The binder covered a largely aromatic surface on its target, formed by a set of β-strands, the loops bordering them and a helical tryptophan, with charged side chains scattered among the rings. The target was an integron-associated effector binding protein domain-containing protein from Capnocytophaga, and the binder was a 66-residue helical minibinder.

Target sequence: MKIIDTANGDFLLLKDVVINQATTYTQLREQFPDNKYWEVGTGYFWIYFYDIIVEQQKFYVDICFKGEQLNRIIFEFKGIYEKDYSWEDFDEKKELKKKKSYEKWIAKTLGDTEFPWGRVHAFYDPKSCSTGIILNYKEQK

Starting binder: EILSELPSDEVFDAKSRFYEQVAVHQIRQLMKDEGLSLDEAISKWKAEPSYFDHLNEDYLKRLFAQ

In silico complex, binder last:
Amino acid sequence: MKIIDTANGDFLLLKDVVINQATTYTQLREQFPDNKYWEVGTGYFWIYFYDIIVEQQKFYVDICFKGEQLNRIIFEFKGIYEKDYSWEDFDEKKELKKKKSYEKWIAKTLGDTEFPWGRVHAFYDPKSCSTGIILNYKEQK
Amino acid sequence: EILSELPSDEVFDAKSRFYEQVAVHQIRQLMKDEGLSLDEAISKWKAEPSYFDHLNEDYLKRLFAQ
């Protein structure tokens, strides 16, 4: 089962929960009131799902809204957030290897990085010292 | 073996603690390398784009105050 529907950009969060451009921040907050969230104060809003399992693989999923509109999803499945991970454990070379691993996963699973609905790519962010896969959804007018 | 031993809330907390450590290290490096005050370093750090640029300025100041 694909976590991302490449035809339309639907993101399969849970068996019966699909995230797409019709999903609003308020609706998702009401559906998952106990999940951690972050309201940045600049018009961006985040909700976190760190217990997602798809095809026996655990995913850590961050969902970002610009106002009520789905803006981007960031996820990872070979995360650094195990018990006691700290700055002293951080290794940039390991993060760059993880990015390459995510690029291979995208190629194998999705076949492409550019779609009519948006873009999916692996990134290493030196400001946060972290690696992930990001879905950027095109703005709707 | 495919499930994390950490509950979701503990994963969130671990991720948040790591991001705070990164922010503290990078802000300190700005102060050292560029001779900036804490307020100047926080402002410069916040101005740089990032996929995870969500720490607010008041929270960052509190991390350095205590």

All structures and effects on binding described here came from computation, not experiment. Each variant was built on and compared with the template, meaning the best design up to that point. Mutations always refer to the binder.

## Variant 1: W45E+P49Q

The binder was modified through W45E+P49Q, and its predicted affinity fell. In helix 2, binder W45 had rested against target K127 and shared a backbone hydrogen bond with it, while binder loop residue P49 only grazed that lysine. The variant could not be placed reliably on the target, so neither its contacts nor each mutation's share was known.

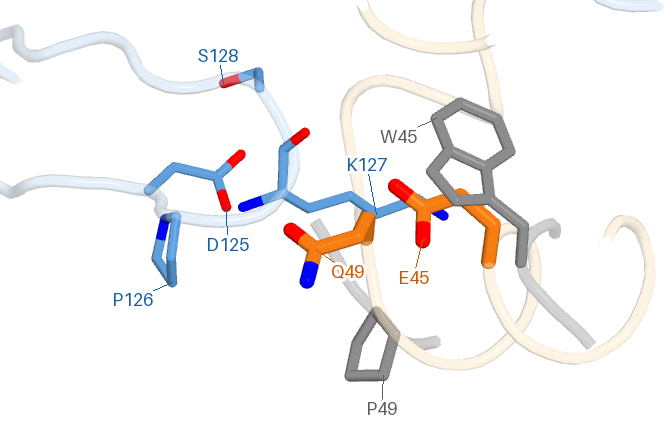
W45E+P49Q overlaid on the template's pose near target D125, P126, K127 and S128, with old side chains in gray, new ones in orange and target residues in blue. Each close-up shows one of several predicted models, with close polar atoms joined by dashes; only those that persist from model to model count as bonds in the text.

## Variant 2: K15R

If K15R were made, binding would be expected to stay about the same. Binder K15, in helix 1, formed salt bridges with target D62 and E76, hydrogen-bonded to Y50 and lay against Y50 and Y81. Arginine kept all of this except the E76 bridge, suggesting that either long, positive side chain suited this acidic site. The template kept lysine.

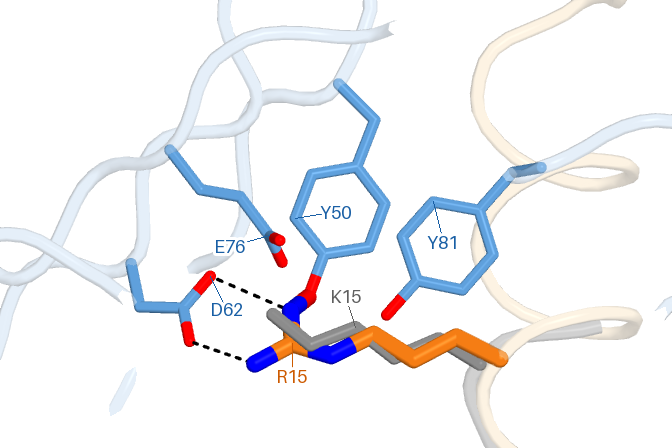
K15R among target Y50, D62, E76 and Y81.

## Variant 3: Q21Y

In silico, Q21Y lowered affinity for the target. Binder Q21, in helix 1, had touched target S86 and hydrogen-bonded to the backbone of W87. No dependable pose emerged for the variant, but a rigid ring may have been too bulky to replace a flexible amide so near the target's main chain.

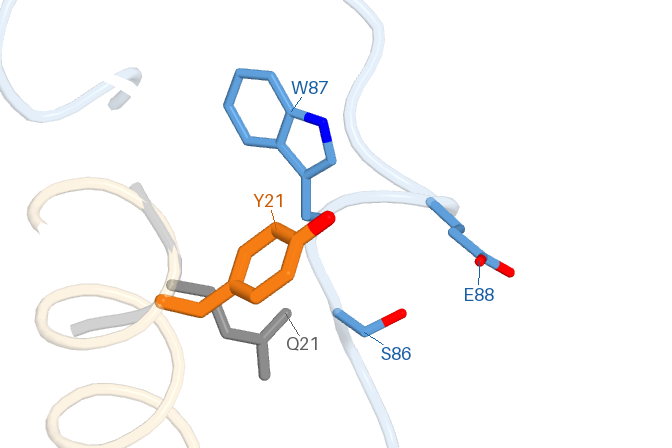
Q21Y overlaid on the template's pose beside target S86, W87 and E88.

## Variant 4: F18Y

When introduced into the binder, F18Y impaired predicted binding. Binder F18 had reached from helix 1 into a mostly aromatic pocket of target Y81, Y85, S86, W87, F90 and C129. Tyrosine adds only a hydroxyl, which may have been costly to bury there, although the variant's pose was too uncertain to tell.

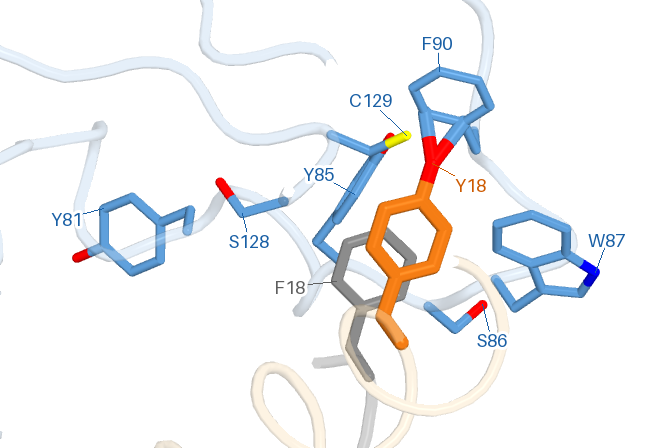
F18Y with target Y81, Y85, W87, F90 and C129.

## Variant 5: V22E+W45E

Introducing V22E+W45E decreased the binder's computed affinity. Binder V22, in helix 1, had made nonpolar contact with target W87 and C129, and binder W45 had lain against target K127. Swapping both for carboxylates plausibly sacrificed hydrophobic packing, but there was no trustworthy pose, and the two effects could not be separated.

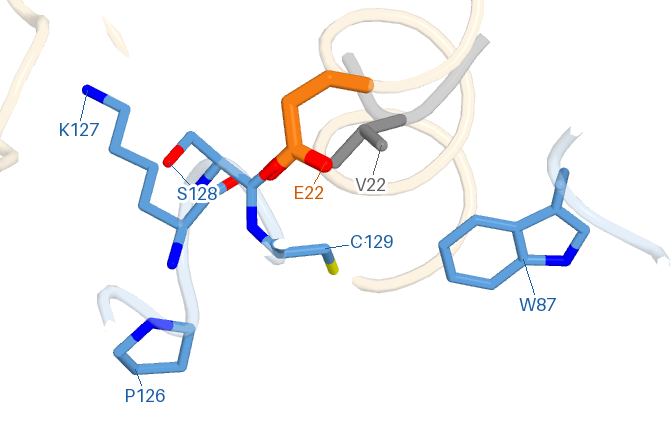
V22E overlaid on the template's pose near target W87, K127 and C129.

## Variant 6: H25R

The H25R variant was predicted to bind less tightly than the template. Binder H25, further along helix 1, had leaned on target W87. A long, charged side chain may have fitted the indole less well than a compact ring did, though the model left arginine's contacts unresolved.

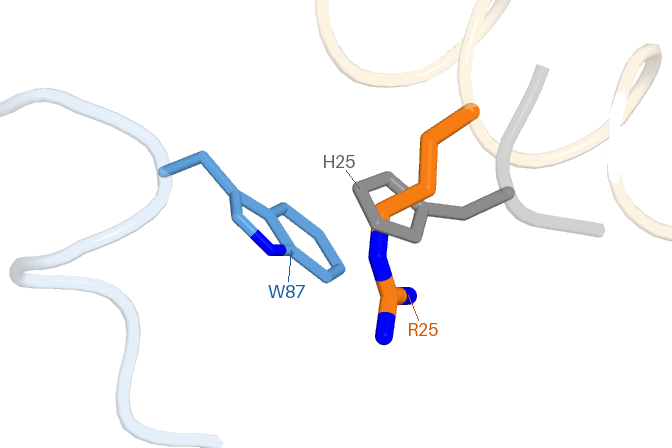
H25R beside target W87.

## Variant 7: K46L+H54V

The binder was modified through K46L+H54V, and its predicted affinity rose sharply. Binder position 46, in helix 2, only brushed target K127 before and after. In the following loop, binder H54 had contacted target W38, whereas V54 nestled against both W38 and W46 and made a backbone hydrogen bond with W38.

Elsewhere, binder R17 and Y51 gained hydrogen bonds with target K83 and R72 respectively, while binder Q26 let go of target K127. The fit of a small hydrophobic side chain against the tryptophans seemed the likelier explanation, but neither mutation was tested alone. Both were carried into the new template.

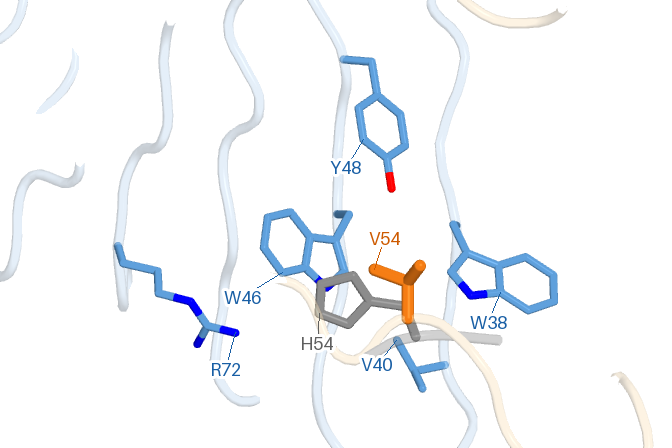
H54V with target W38, V40, W46, Y48 and R72.

## Variant 8: R17W+Y51H

If R17W+Y51H were made, binding would be expected to suffer severely. Binder R17, in helix 1, had hydrogen-bonded to the backbone of target K83. Binder loop residue Y51 had covered target F123, D125 and I134, with backbone hydrogen bonds to R72 and D125. The variant had no reliable pose; losing arginine's bond, putting a smaller and more polar ring on the hydrophobic strands, or both could have been responsible.

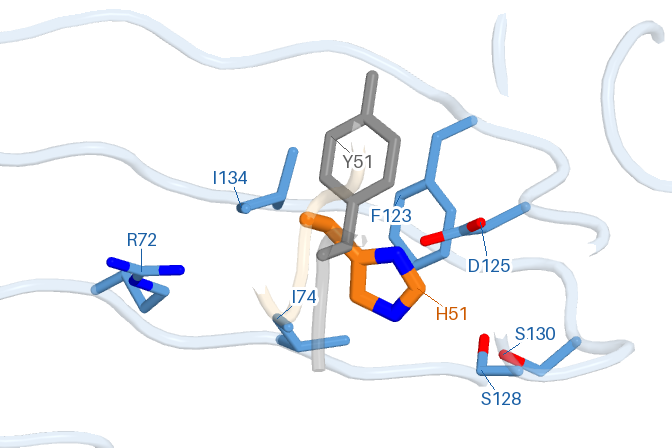
Y51H with target R72, I74, F123, D125 and I134.

## Variant 9: A14E

In silico, A14E greatly lowered affinity. Binder A14, in helix 1, had sat just within reach of target E82 and K83, and glutamate found no lasting partner. Binder S8 and K15 also lost packing against target Y50, as did binder V11 against target Y81. A larger, acidic side chain near target E82 may have shifted this part of the helix.

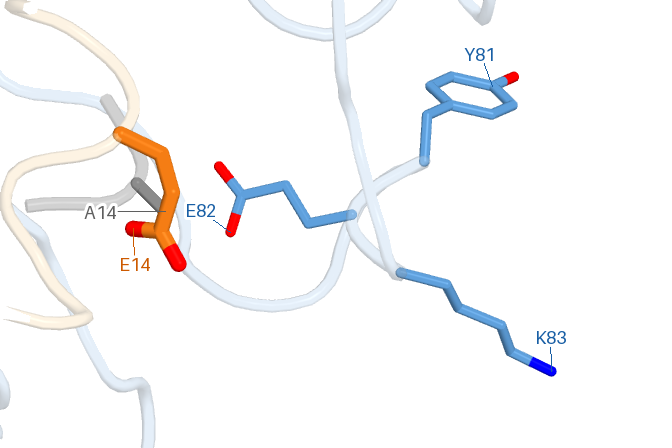
A14E near target Y81, E82 and K83.

## Variant 10: Q26D

When introduced into the binder, Q26D had essentially no effect on predicted binding. Binder Q26, in helix 1, had hydrogen-bonded to the backbone of target P126, while the shorter aspartate merely skimmed P126 and K127. Target D125 lost a backbone hydrogen bond with binder Y51 but gained contact with binder F52. These changes were apparently minor or offsetting, and the template kept glutamine.

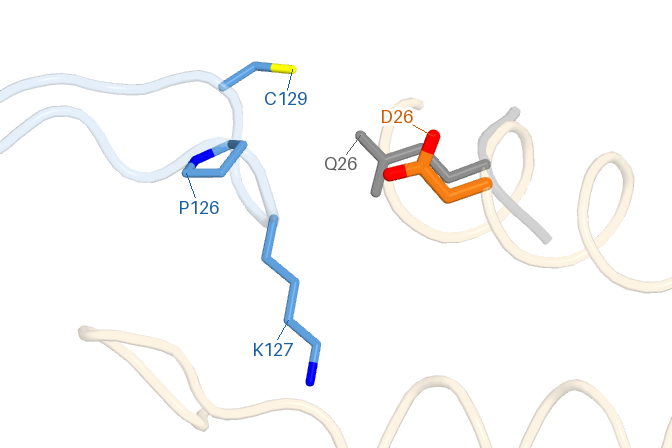
Q26D near target P126, K127 and C129.

## Variant 11: F18M

Introducing F18M decreased computed affinity steeply. In this template, binder F18 was surrounded by target Y85, S86, W87, F90 and C129. The methionine variant could not be positioned with confidence. Together with F18Y, this suggested that the pocket preferred a side chain both aromatic and fully nonpolar.

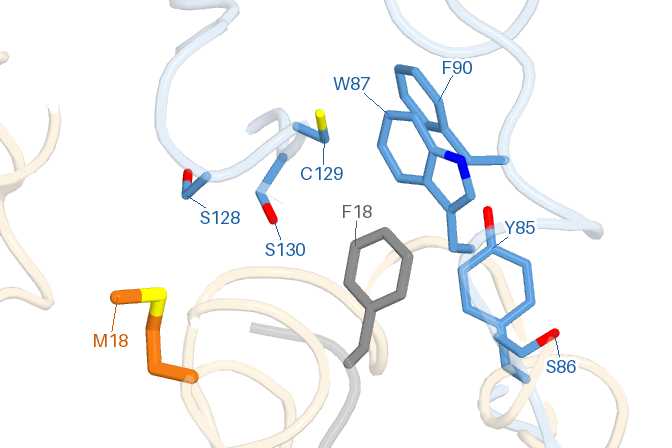
F18M overlaid on the template's pose among target Y85, W87, F90 and C129.

## Variant 12: F18L+Y51R

The F18L+Y51R variant was predicted to bind far less tightly than the template. It removed the binder rings that had occupied the pocket around target W87 and the patch at target F123 and I134, and it yielded no credible pose. Leucine may have filled the pocket poorly, and arginine brought charge to a partly hydrophobic site, but their separate costs were unknown.

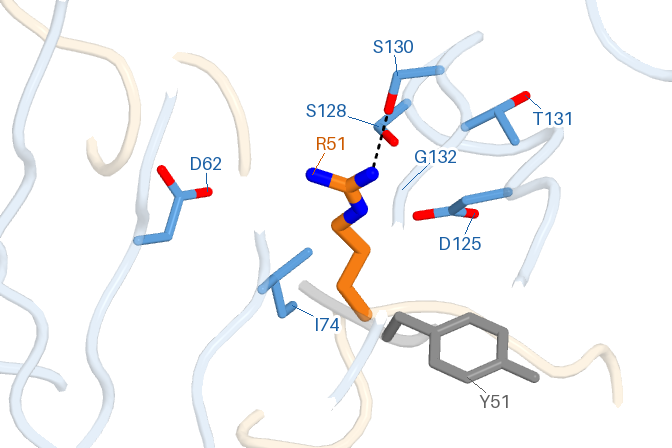
Y51R with target D62, I74, D125, S128 and S130.

## Variant 13: S16M

The binder was modified through S16M, and its predicted affinity rose. Binder S16, in helix 1, had made no persistent contact, but methionine reached target W38. Binder F12 also traded target Y50 for W38, and binder K15 gained a hydrogen bond to target Y50 and a salt bridge with D62. The longer nonpolar side chain probably helped bury the tryptophan. S16M joined the template.

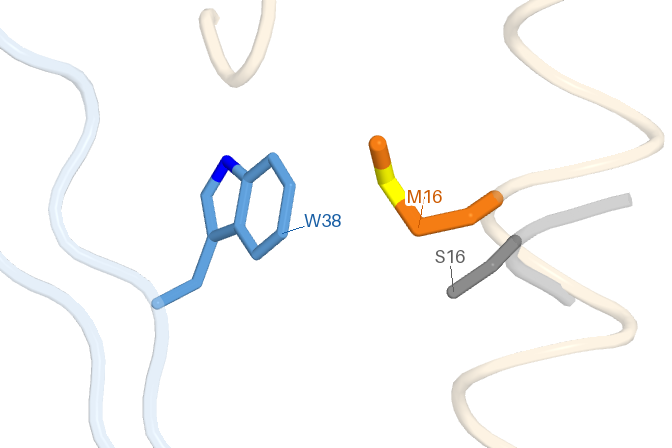
S16M beside target W38.

## Variant 14: E1K

If E1K were made, binding would be expected to improve. At the binder's N-terminus, E1 had lacked a stable partner, whereas K1 formed a main-chain hydrogen bond with the backbone of target Y85. Binder I2 and L3 engaged target E82, and L3 also met target Y60, although binder L6 and S8 lost some packing.

Because the new bond did not involve the lysine side chain, the effect was probably indirect: reversing the charge may have let the tail settle near the acidic target residues E82 and D84. E1K was carried forward.

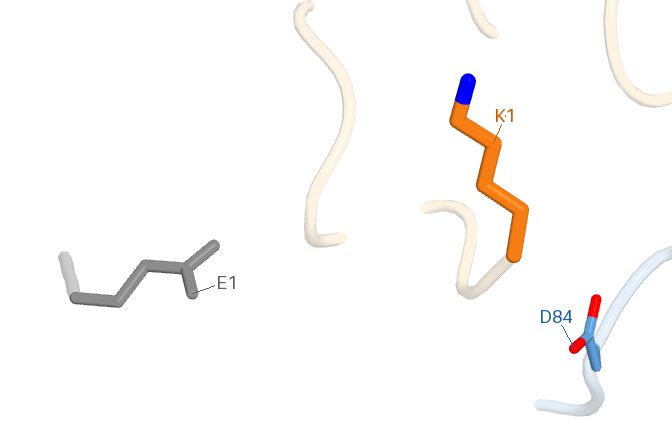
E1K near target D84, with the previous binder overlaid on the new pose.

## Variant 15: V11R+H25A

In silico, V11R+H25A lowered affinity by a wide margin. Both helix 1 positions kept their partners: binder R11 still lay against target Y50 and Y60, adding Y81 and a hydrogen bond to Y60, and binder A25 still touched target W87. However, binder K1, I2 and L3 lost contacts with target Y85, E82 and Y60 respectively. Arginine may have crowded out the tail, though a cost from the smaller alanine could not be excluded.

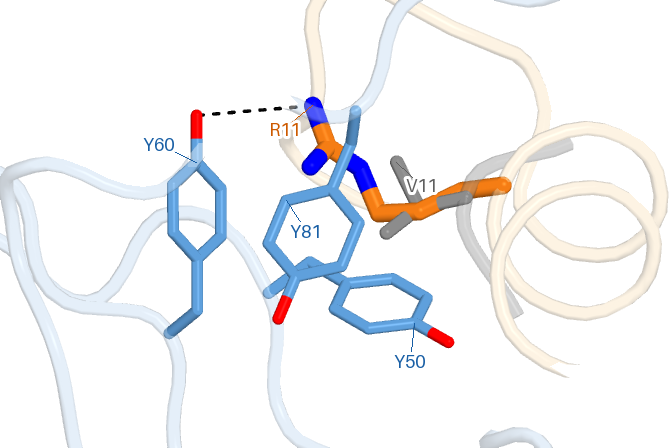
V11R with target Y50, Y60 and Y81.

## Variant 16: L55Y

When introduced into the binder, L55Y impaired predicted binding. Binder loop residue L55 had only glancing contact with target V40, and tyrosine added equally faint contacts with T42, K127 and S128. Helix 1 gained contacts with target Y50, but binder K1 and L3 lost their hydrogen bonds to target Y85 and E82. The local contacts did not explain these distant changes.

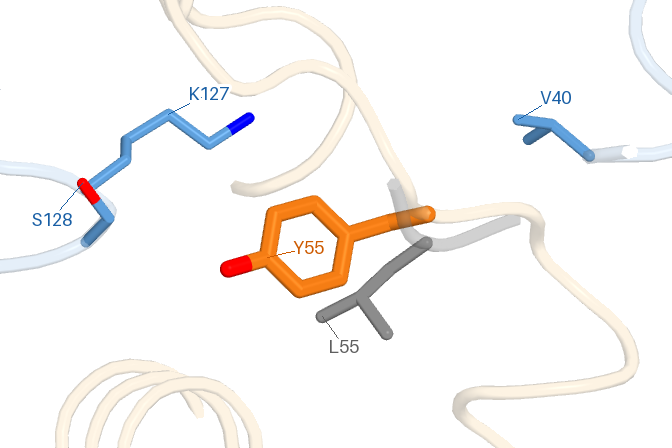
L55Y near target V40, K127 and S128.

## Variant 17: W45E

Introducing W45E alone decreased computed affinity. Like tryptophan, binder E45 lay against target K127 and kept the backbone hydrogen bond, but it formed no salt bridge. Elsewhere, binder K1 and S4 lost hydrogen bonds to target Y85 and E82, and binder F52 came away from target S128. The large ring may have steadied the binder's overall seating, which would also fit both earlier variants containing W45E.

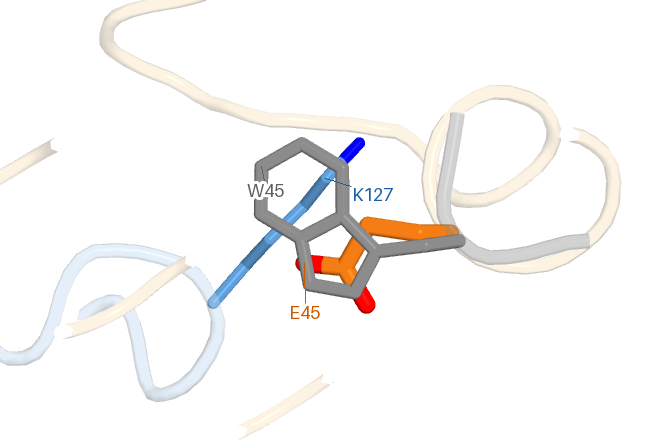
W45E beside target K127.

## The best design and what the predictions favored

The best design carried E1K+S16M+K46L+H54V. It had a confidently modelled interface and was predicted to bind far better than the starting binder.

Final binder: KILSELPSDEVFDAKMRFYEQVAVHQIRQLMKDEGLSLDEAISKWLAEPSYFDVLNEDYLKRLFAQ

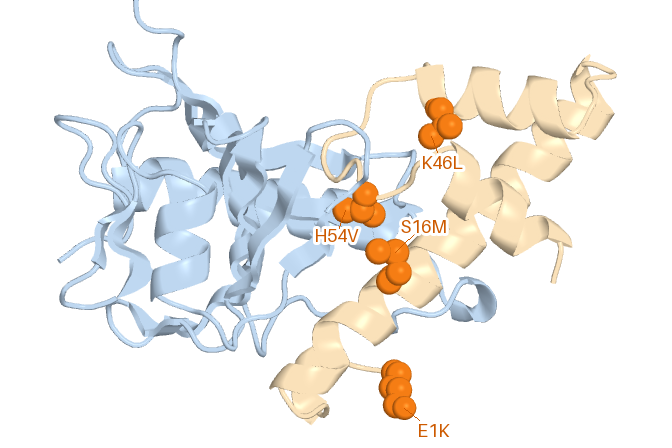
The whole final complex, with the target in pale blue, the binder in pale orange and side chains that differ from the start as orange spheres.

The predictions favored hydrophobic cover for the target's aromatic patches. Around target W87, this meant phenylalanine at binder position 18, supported by Q21, V22 and H25. Around target W38 and W46, it meant a long nonpolar side chain at binder position 16, alongside F12, and probably a compact one at 54. Binder Y51 and F52 covered the strands around target F123, and binder W45 lay against target K127. The evidence for binder positions 22, 51 and 54 came only from paired mutations.

Among charged residues, the predictions accepted lysine or arginine at binder position 15, facing target D62 and E76, and preferred lysine to glutamate at binder position 1, with the tail lying along target E82 and Y85. On the binder, they disfavored glutamate at 14 or 45, tyrosine or methionine at 18, tyrosine at 21 or 55, and arginine at 25 and possibly at 11. New local contacts brought no predicted benefit when the N-terminal tail lost its hold.